The starting design is an 89-residue helical minibinder that sits against strands and loops of its target, a DUF4944 domain-containing protein from Bacillales. All structures and binding outcomes described here come from computation, not measurement.

Target sequence: MKKKQYLKWVLLVLILGIGGYWYYSNNAIWGTSDNGMWKANYKKNSDETVGGWIGHIEQKSGGKVQIKEIRFTDNEKTLMKDGNFHEKRREDGEDRSVTKLDPFSTDFYLGNPPKKNHVYKLHITWEKKGHFQTDTFRLK

Starting design: DLDDYFNGQLTAKEAREILNKYIKLAKELVAKYPESKIIKKILKALKYDMEEVKLEVPEEEPEAYVSSSTKYKILKAAKEAEKFEKENQ

In silico complex, binder last:
């Protein structure tokens, strides 16, 4: 009887912990471009000192390309636009890279979570062999 | 206040102003706590971020924006310096 009551309380705490983790994980938004070339996500920053939200963009196919512009939009309003990418490494031995050029990956940072019922899109403009292309896809 | 920059873009002028302020703070903290590896690491990061701003945006274009990743690095290092100061009053 007392052992069953203790077990019920332990299960309740576990359910609340699992629910909290599920809620946190489901607030992230994700997307893949239709051609499979790009994957991205936008999720809460685990660094509580800084806070905010971090997007990550990763090239999955297509070989080396030159990125001309990346735009992240909320209902067609530009939240972030970047176009001047270089690899970010420190010469003194700190070997963290936030941006890689081939295969391309980068992070971007915003202060706000995604809003419910808003449409978030990435617009990636790149060039290869003189051809320009913009891949647009939704994160949800 | 650093929180004012979270929801927007950061100009190179603003980035340099923040970095100058927090490099000065970090230097003072290194002098006060010479055995701390934490504050020395923060100072090193702030100095490196200043060089990245110079790479991304020419000095003649102070109203141009730094990249979002550079904005993040600057705000992170600055907030870490503030946290260190508060915890070691």
């Amino acid at each position: 009887m007392k052992k069953k009551q203790y077990l019920k309380w332990v299960l309740l705490v576990l359910i609340l912990g699992i629910g909290g983790y599920w809620y946190y994980s489901n607030n992230a938004i994700w997307g893949t471009s239709d051609n499979g070339m790009w994957k991205a996500n936008y999720k809460k920053n685990s660094d509580e000192t800084v806070g905010g939200w971090i997007g990550h963009i990763e090239q999955k196919s297509g070989g080396k390309v030159q990125i001309k512009e990346i735009r992240f939009t909320d209902n067609e309003k530009t939240l972030m636009k970047d176009g001047n990418f270089h690899e970010k490494r420190r010469e003194d031995g700190e070997d963290r890279s936030v941006t890689k050029l081939d295969p391309f990956s980068t992070d971007f940072y915003l202060g706000n979570p995604p809003k419910k019922n808003h449409v978030y899109k990435l617009h990636i403009t790149w060039e290869k062999k003189g051809h320009f292309q913009t891949d647009t896809f939704r994160l949800k | 206040d650093l929180d004012d920059y979270f929801n927007g873009q950061l100009t190179a002028k603003e980035a340099r102003e923040i970095l100058n302020k927090y490099i000065k703070l970090a230097k003072e903290l290194v002098a006060k706590y010479p055995e701390s590896k934490i504050i020395k690491k923060i100072l090193k990061a702030l100095k490196y971020d200043m060089e990245e701003v110079k790479l991304e945006v020419p000095e003649e274009e102070p109203e141009a924006y730094v990249s979002s990743s550079t904005k993040y690095k600057i705000l992170k290092a600055a907030k870490e310096a503030e946290k260190f100061e508060k915890e070691n009053q």

The binder's helix 4 runs past target T49, V50 and Y109, while helix 3 meets the target loop around H86 and K88. Binder F6, in helix 1, and the adjoining N7 reach target G111 and N112.

## Round 1: Y72H

What does Y72H do in helix 4? It is predicted to weaken binding, so the start remains the working design. Tyrosine hydrogen-bonds to target N45 and nestles against V50, I54 and Y109. The smaller, more polar histidine probably cannot do both jobs, though the variant cannot be reliably placed on the target.

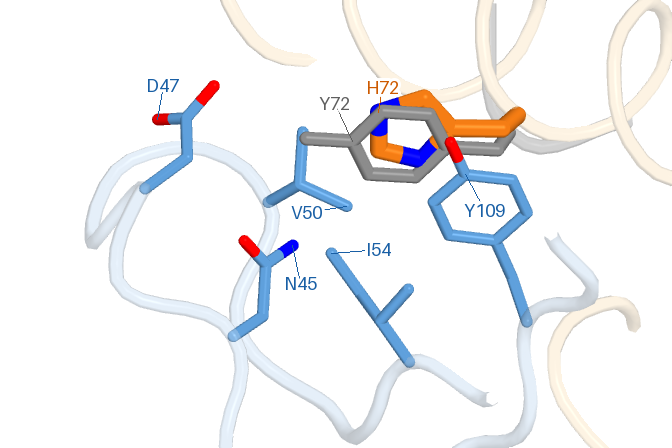
Y72H near target N45, V50, I54 and Y109, with the old side chain gray, the new one orange and target residues blue. These views use one predicted model apiece and draw its polar contacts as dashes; some don't hold up in repeat predictions, and the text doesn't count them.

## Round 2: K79Q

Further along helix 4, how does K79Q fare? The calculation strongly disfavors it, and K79 stays. Lysine rests against target T49, whereas the glutamine variant has no dependable binding position. Losing the positive charge may matter, but that contact alone does not explain so large an effect.

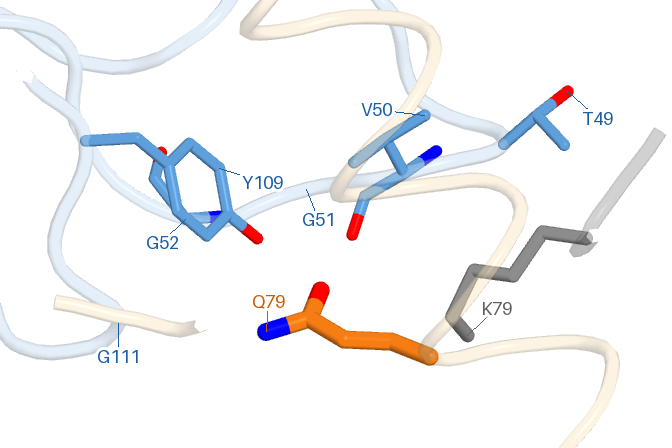
K79Q, laid onto the earlier design's pose, near target T49, V50 and Y109.

## Round 3: F6K and E80R

What follows from combining F6K in helix 1 with E80R in helix 4? The pair is expected to enhance affinity greatly, and both enter the working design. F6 lay against target V50 and Y109. K6 keeps the Y109 contact and the backbone hydrogen bond to target G111, leans on G111, and adds a hydrogen bond to the backbone of V50.

E80 placed a negative charge near target D47, while R80 only grazes target T49. The new bond and the relief of repulsion could both help, so neither mutation can take sole credit.

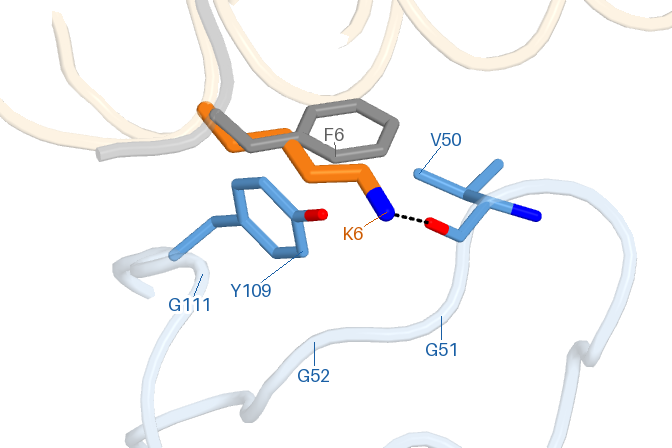
F6K beside target V50, Y109 and G111.

## Round 4: E85K

Does reversing a helix 4 charge with E85K matter? It is predicted to be neutral and is not kept. Neither side chain makes a lasting contact with the target, which probably explains the indifference.

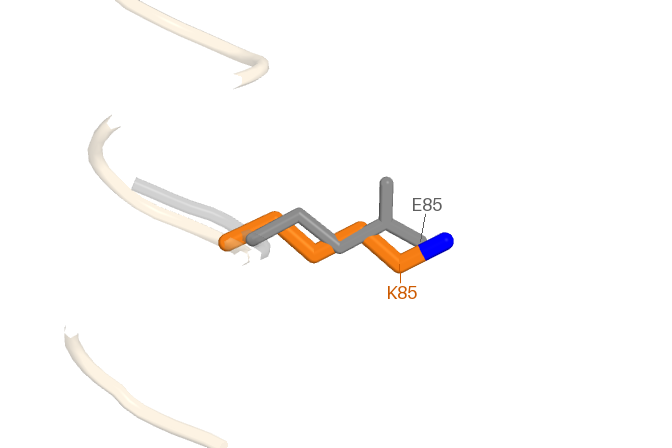
E85K, with no target residue close enough to draw.

## Round 5: E52R

What about a reversal in helix 3, E52R? This variant is expected to be a weaker binder and is set aside. Glutamate hydrogen-bonds to target H86 and lies against H86 and K88. Arginine instead forms a salt bridge with target D92, while contacts from binder E56, S68 and K71 are lost. The new ion pair apparently does not repay those losses.

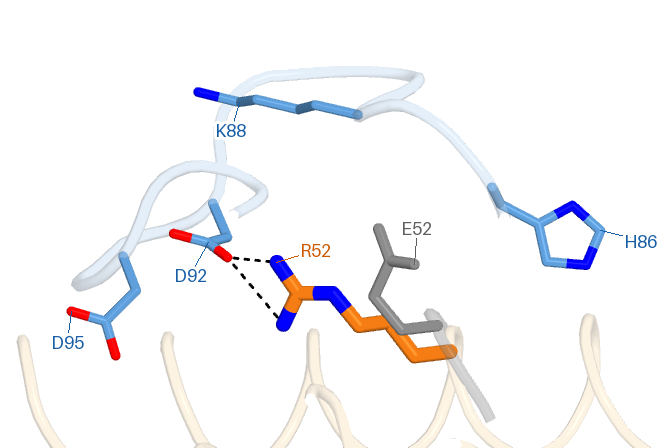
E52R among target H86, K88 and D92.

## Round 6: S69Y

How does helix 4 respond to S69Y? The mutation is predicted to be beneficial and joins the working design. Serine's hydrogen bond to target K88 gives way to a ring lying against target V98 and D107. Neighboring binder S68 gains a hydrogen bond to target D82 and contact with Y109, though it leaves M80. The broad ring plausibly covers surface that serine could not.

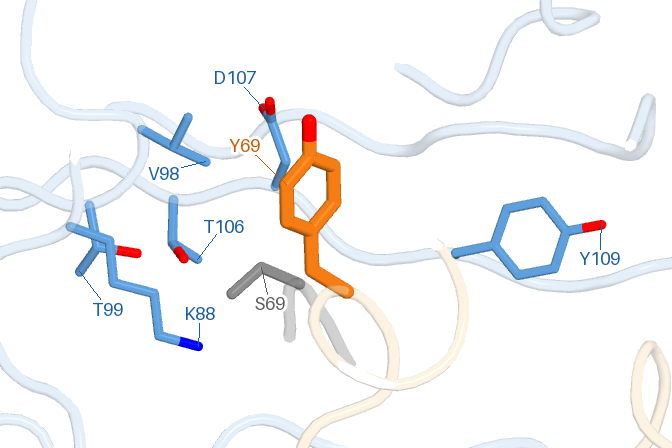
S69Y near target K88, V98 and D107.

## Round 7: S68V

Next door, what is the effect of S68V? It is expected to reduce affinity, so S68 stays. Serine hydrogen-bonds to target D82 through both backbone and side chain, and also to the backbone of target Y109. Valine touches target F108 and Y109 but makes none of these bonds, and the binder shifts. The site seems to need a small polar group.

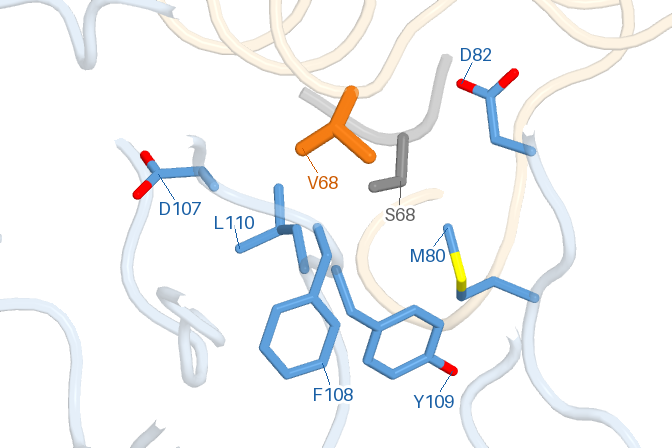
S68V beside target D82, F108 and Y109.

## Round 8: K71I

What happens with K71I, also in helix 4? It is predicted to be strongly deleterious and is dropped. Lysine lies against target Y109, whereas isoleucine has no persistent partner. A long, positively charged chain suits an aromatic ring, and the shorter, branched replacement probably cannot reach it.

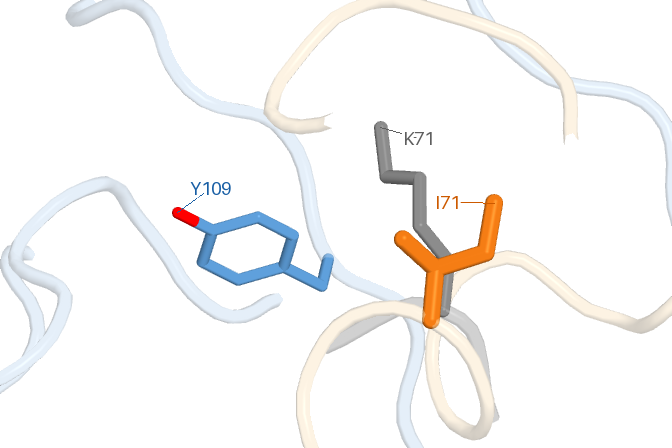
K71I beside target Y109.

## Round 9: Y69R

How does Y69R compare with the tyrosine now in helix 4? It is expected to give a much weaker binder, and Y69 remains. Arginine abandons target V98 and D107 to hydrogen-bond with S97. Binder S68 also loses a hydrogen bond to target D82, as does binder E52 to target H86. This suggests that tyrosine contributes through its flat ring rather than size alone.

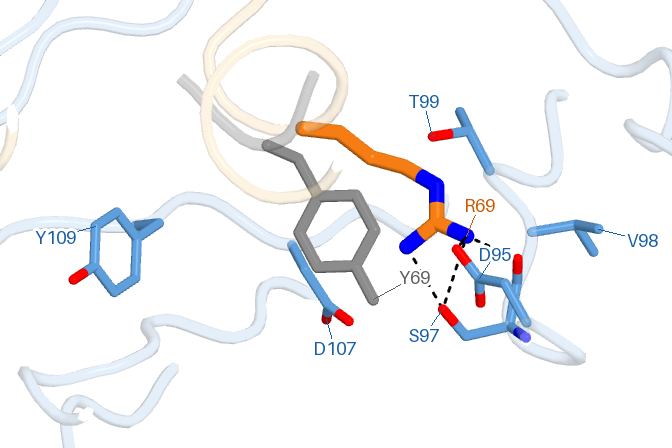
Y69R near target S97, V98 and D107.

## Round 10: N7T

In the loop after helix 1, what does N7T change? Predicted binding stays about the same, and N7 is retained. A hydrogen bond to target N112 is exchanged for contact with target G111, apparently an even trade.

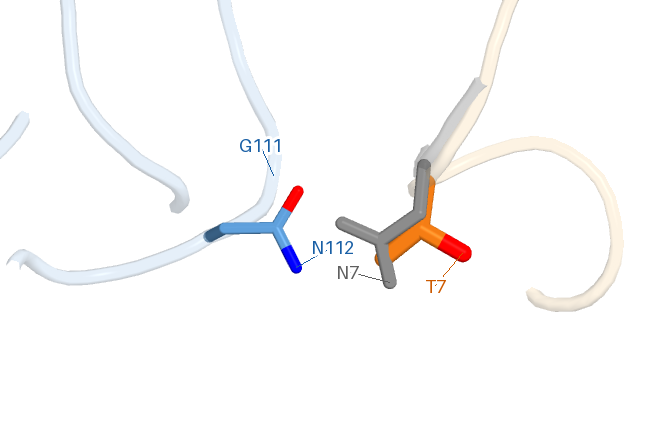
N7T beside target G111 and N112.

## Round 11: S67N

What does S67N do in the loop before helix 4? It is favored by the calculation and carried forward. Serine only brushes target D82 and K88. Asparagine settles against D82 and hydrogen-bonds to the backbone of target G83, presumably because its amide reaches further. Binder S68 also regains contact with target M80.

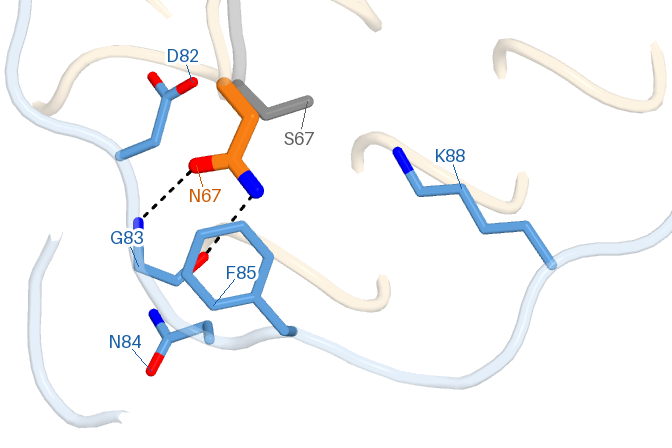
S67N near target D82, G83 and K88.

## Round 12: K44R and S68K

How do K44R in helix 3 and S68K in helix 4 fare together? They are predicted to weaken binding sharply, and neither is kept. K44 touched target E91, and S68 bonded to target D82 and Y109, but the variant cannot be placed with confidence. Given the valine result, crowding by K68 is a reasonable suspicion, although the two effects are not separated.

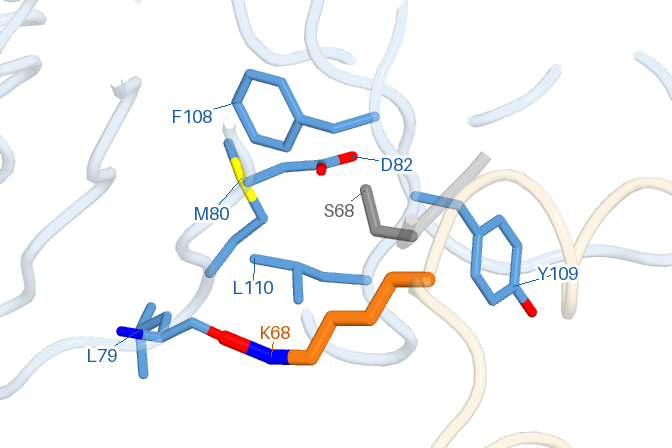
S68K among target M80, D82, F108 and Y109.

## Round 13: Y48I

What comes of Y48I in helix 3? The calculation shows no clear preference, so Y48 stays. Tyrosine hydrogen-bonds to the backbone of target R89 and touches R89 and E91, while isoleucine holds no stable contact. New contacts from binder Y69 and K73 to target S97 and D95, respectively, may compensate, or the tyrosine may contribute little.

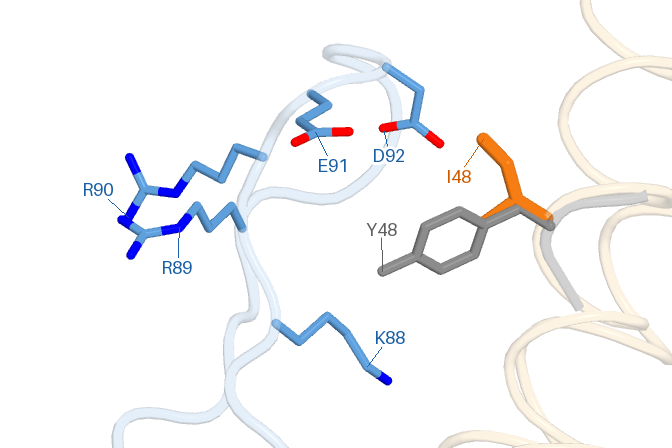
Y48I near target R89, R90 and E91.

## Round 14: K71R and R80M

What if helix 4 takes both K71R and R80M? Expected affinity is essentially unchanged, and the pair is not adopted. R71 trades lysine's packing against target Y109 for a hydrogen bond to its backbone. M80, like arginine, merely skims target T49. Unless the effects cancel, either long basic residue seems to serve at position 71, and position 80 needs no positive charge.

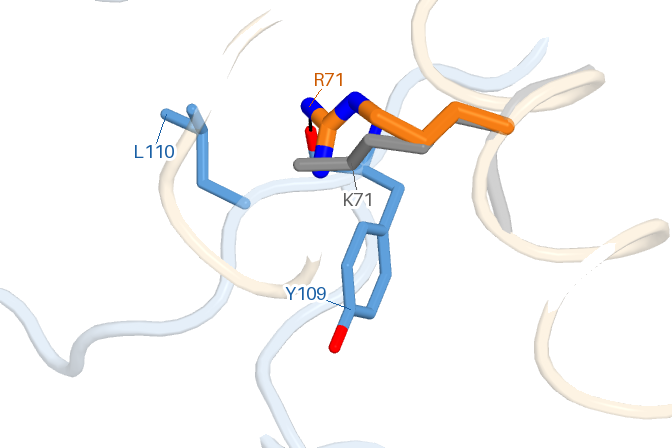
K71R beside target Y109 and L110.

## Round 15: K76N

How does K76N affect helix 4's hold? It is predicted to be neutral, leaving K76 in place. Lysine forms a salt bridge with target D47 and touches T49, whereas asparagine hydrogen-bonds to D47 and touches V50. Either polar partner appears to satisfy the aspartate.

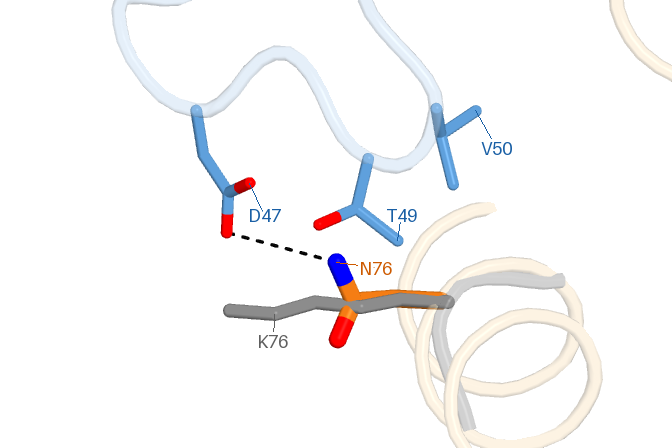
K76N near target D47, T49 and V50.

## Round 16: K44D

What results from K44D in helix 3? The calculation neither favors nor disfavors it, and K44 is retained. Aspartate gives up lysine's contact with target E91, and binder Y48 loses its own, suggesting that this patch contributes little.

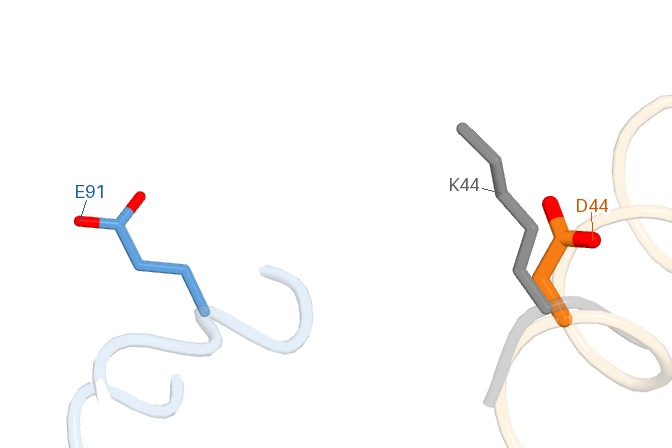
K44D beside target E91.

## What the target wants

The best design overall is the one from round 11, carrying F6K, S67N, S69Y and E80R. It is expected to be a much stronger binder than the start, and its interface is modelled with confidence.

Final design: DLDDYKNGQLTAKEAREILNKYIKLAKELVAKYPESKIIKKILKALKYDMEEVKLEVPEEEPEAYVNSYTKYKILKAAKRAEKFEKENQ

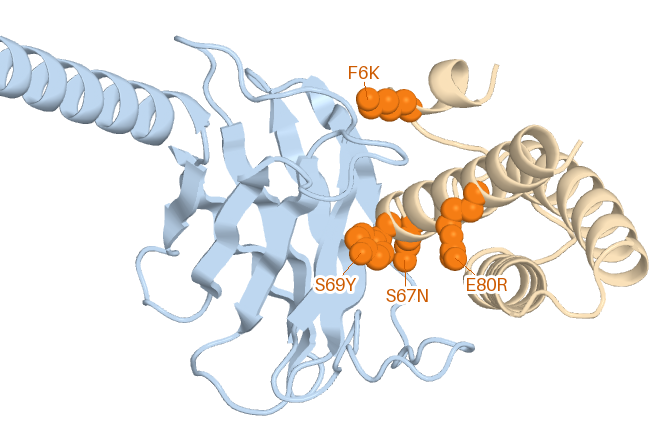
The final complex, with the target pale blue, the binder pale orange and side chains that differ from the start as orange spheres.

The predictions favor an interface centered on the binder's helix 4 and the loop entering it. They prefer asparagine at 67 and a small serine at 68 by target D82, tyrosine at 69 against target V98 and D107, a long basic residue at 71 by target Y109, tyrosine at 72 against target V50 and I54, and lysine at 79 by target T49. Elsewhere they favor glutamate at 52 facing target H86 and K88, and lysine at 6 together with a non-acidic residue at 80.

Binder positions 7, 44, 48, 76 and 85 tolerate the single mutations tried. The predictions argue against valine and probably lysine at 68, arginine at 52 or 69, isoleucine at 71, histidine at 72 and glutamine at 79.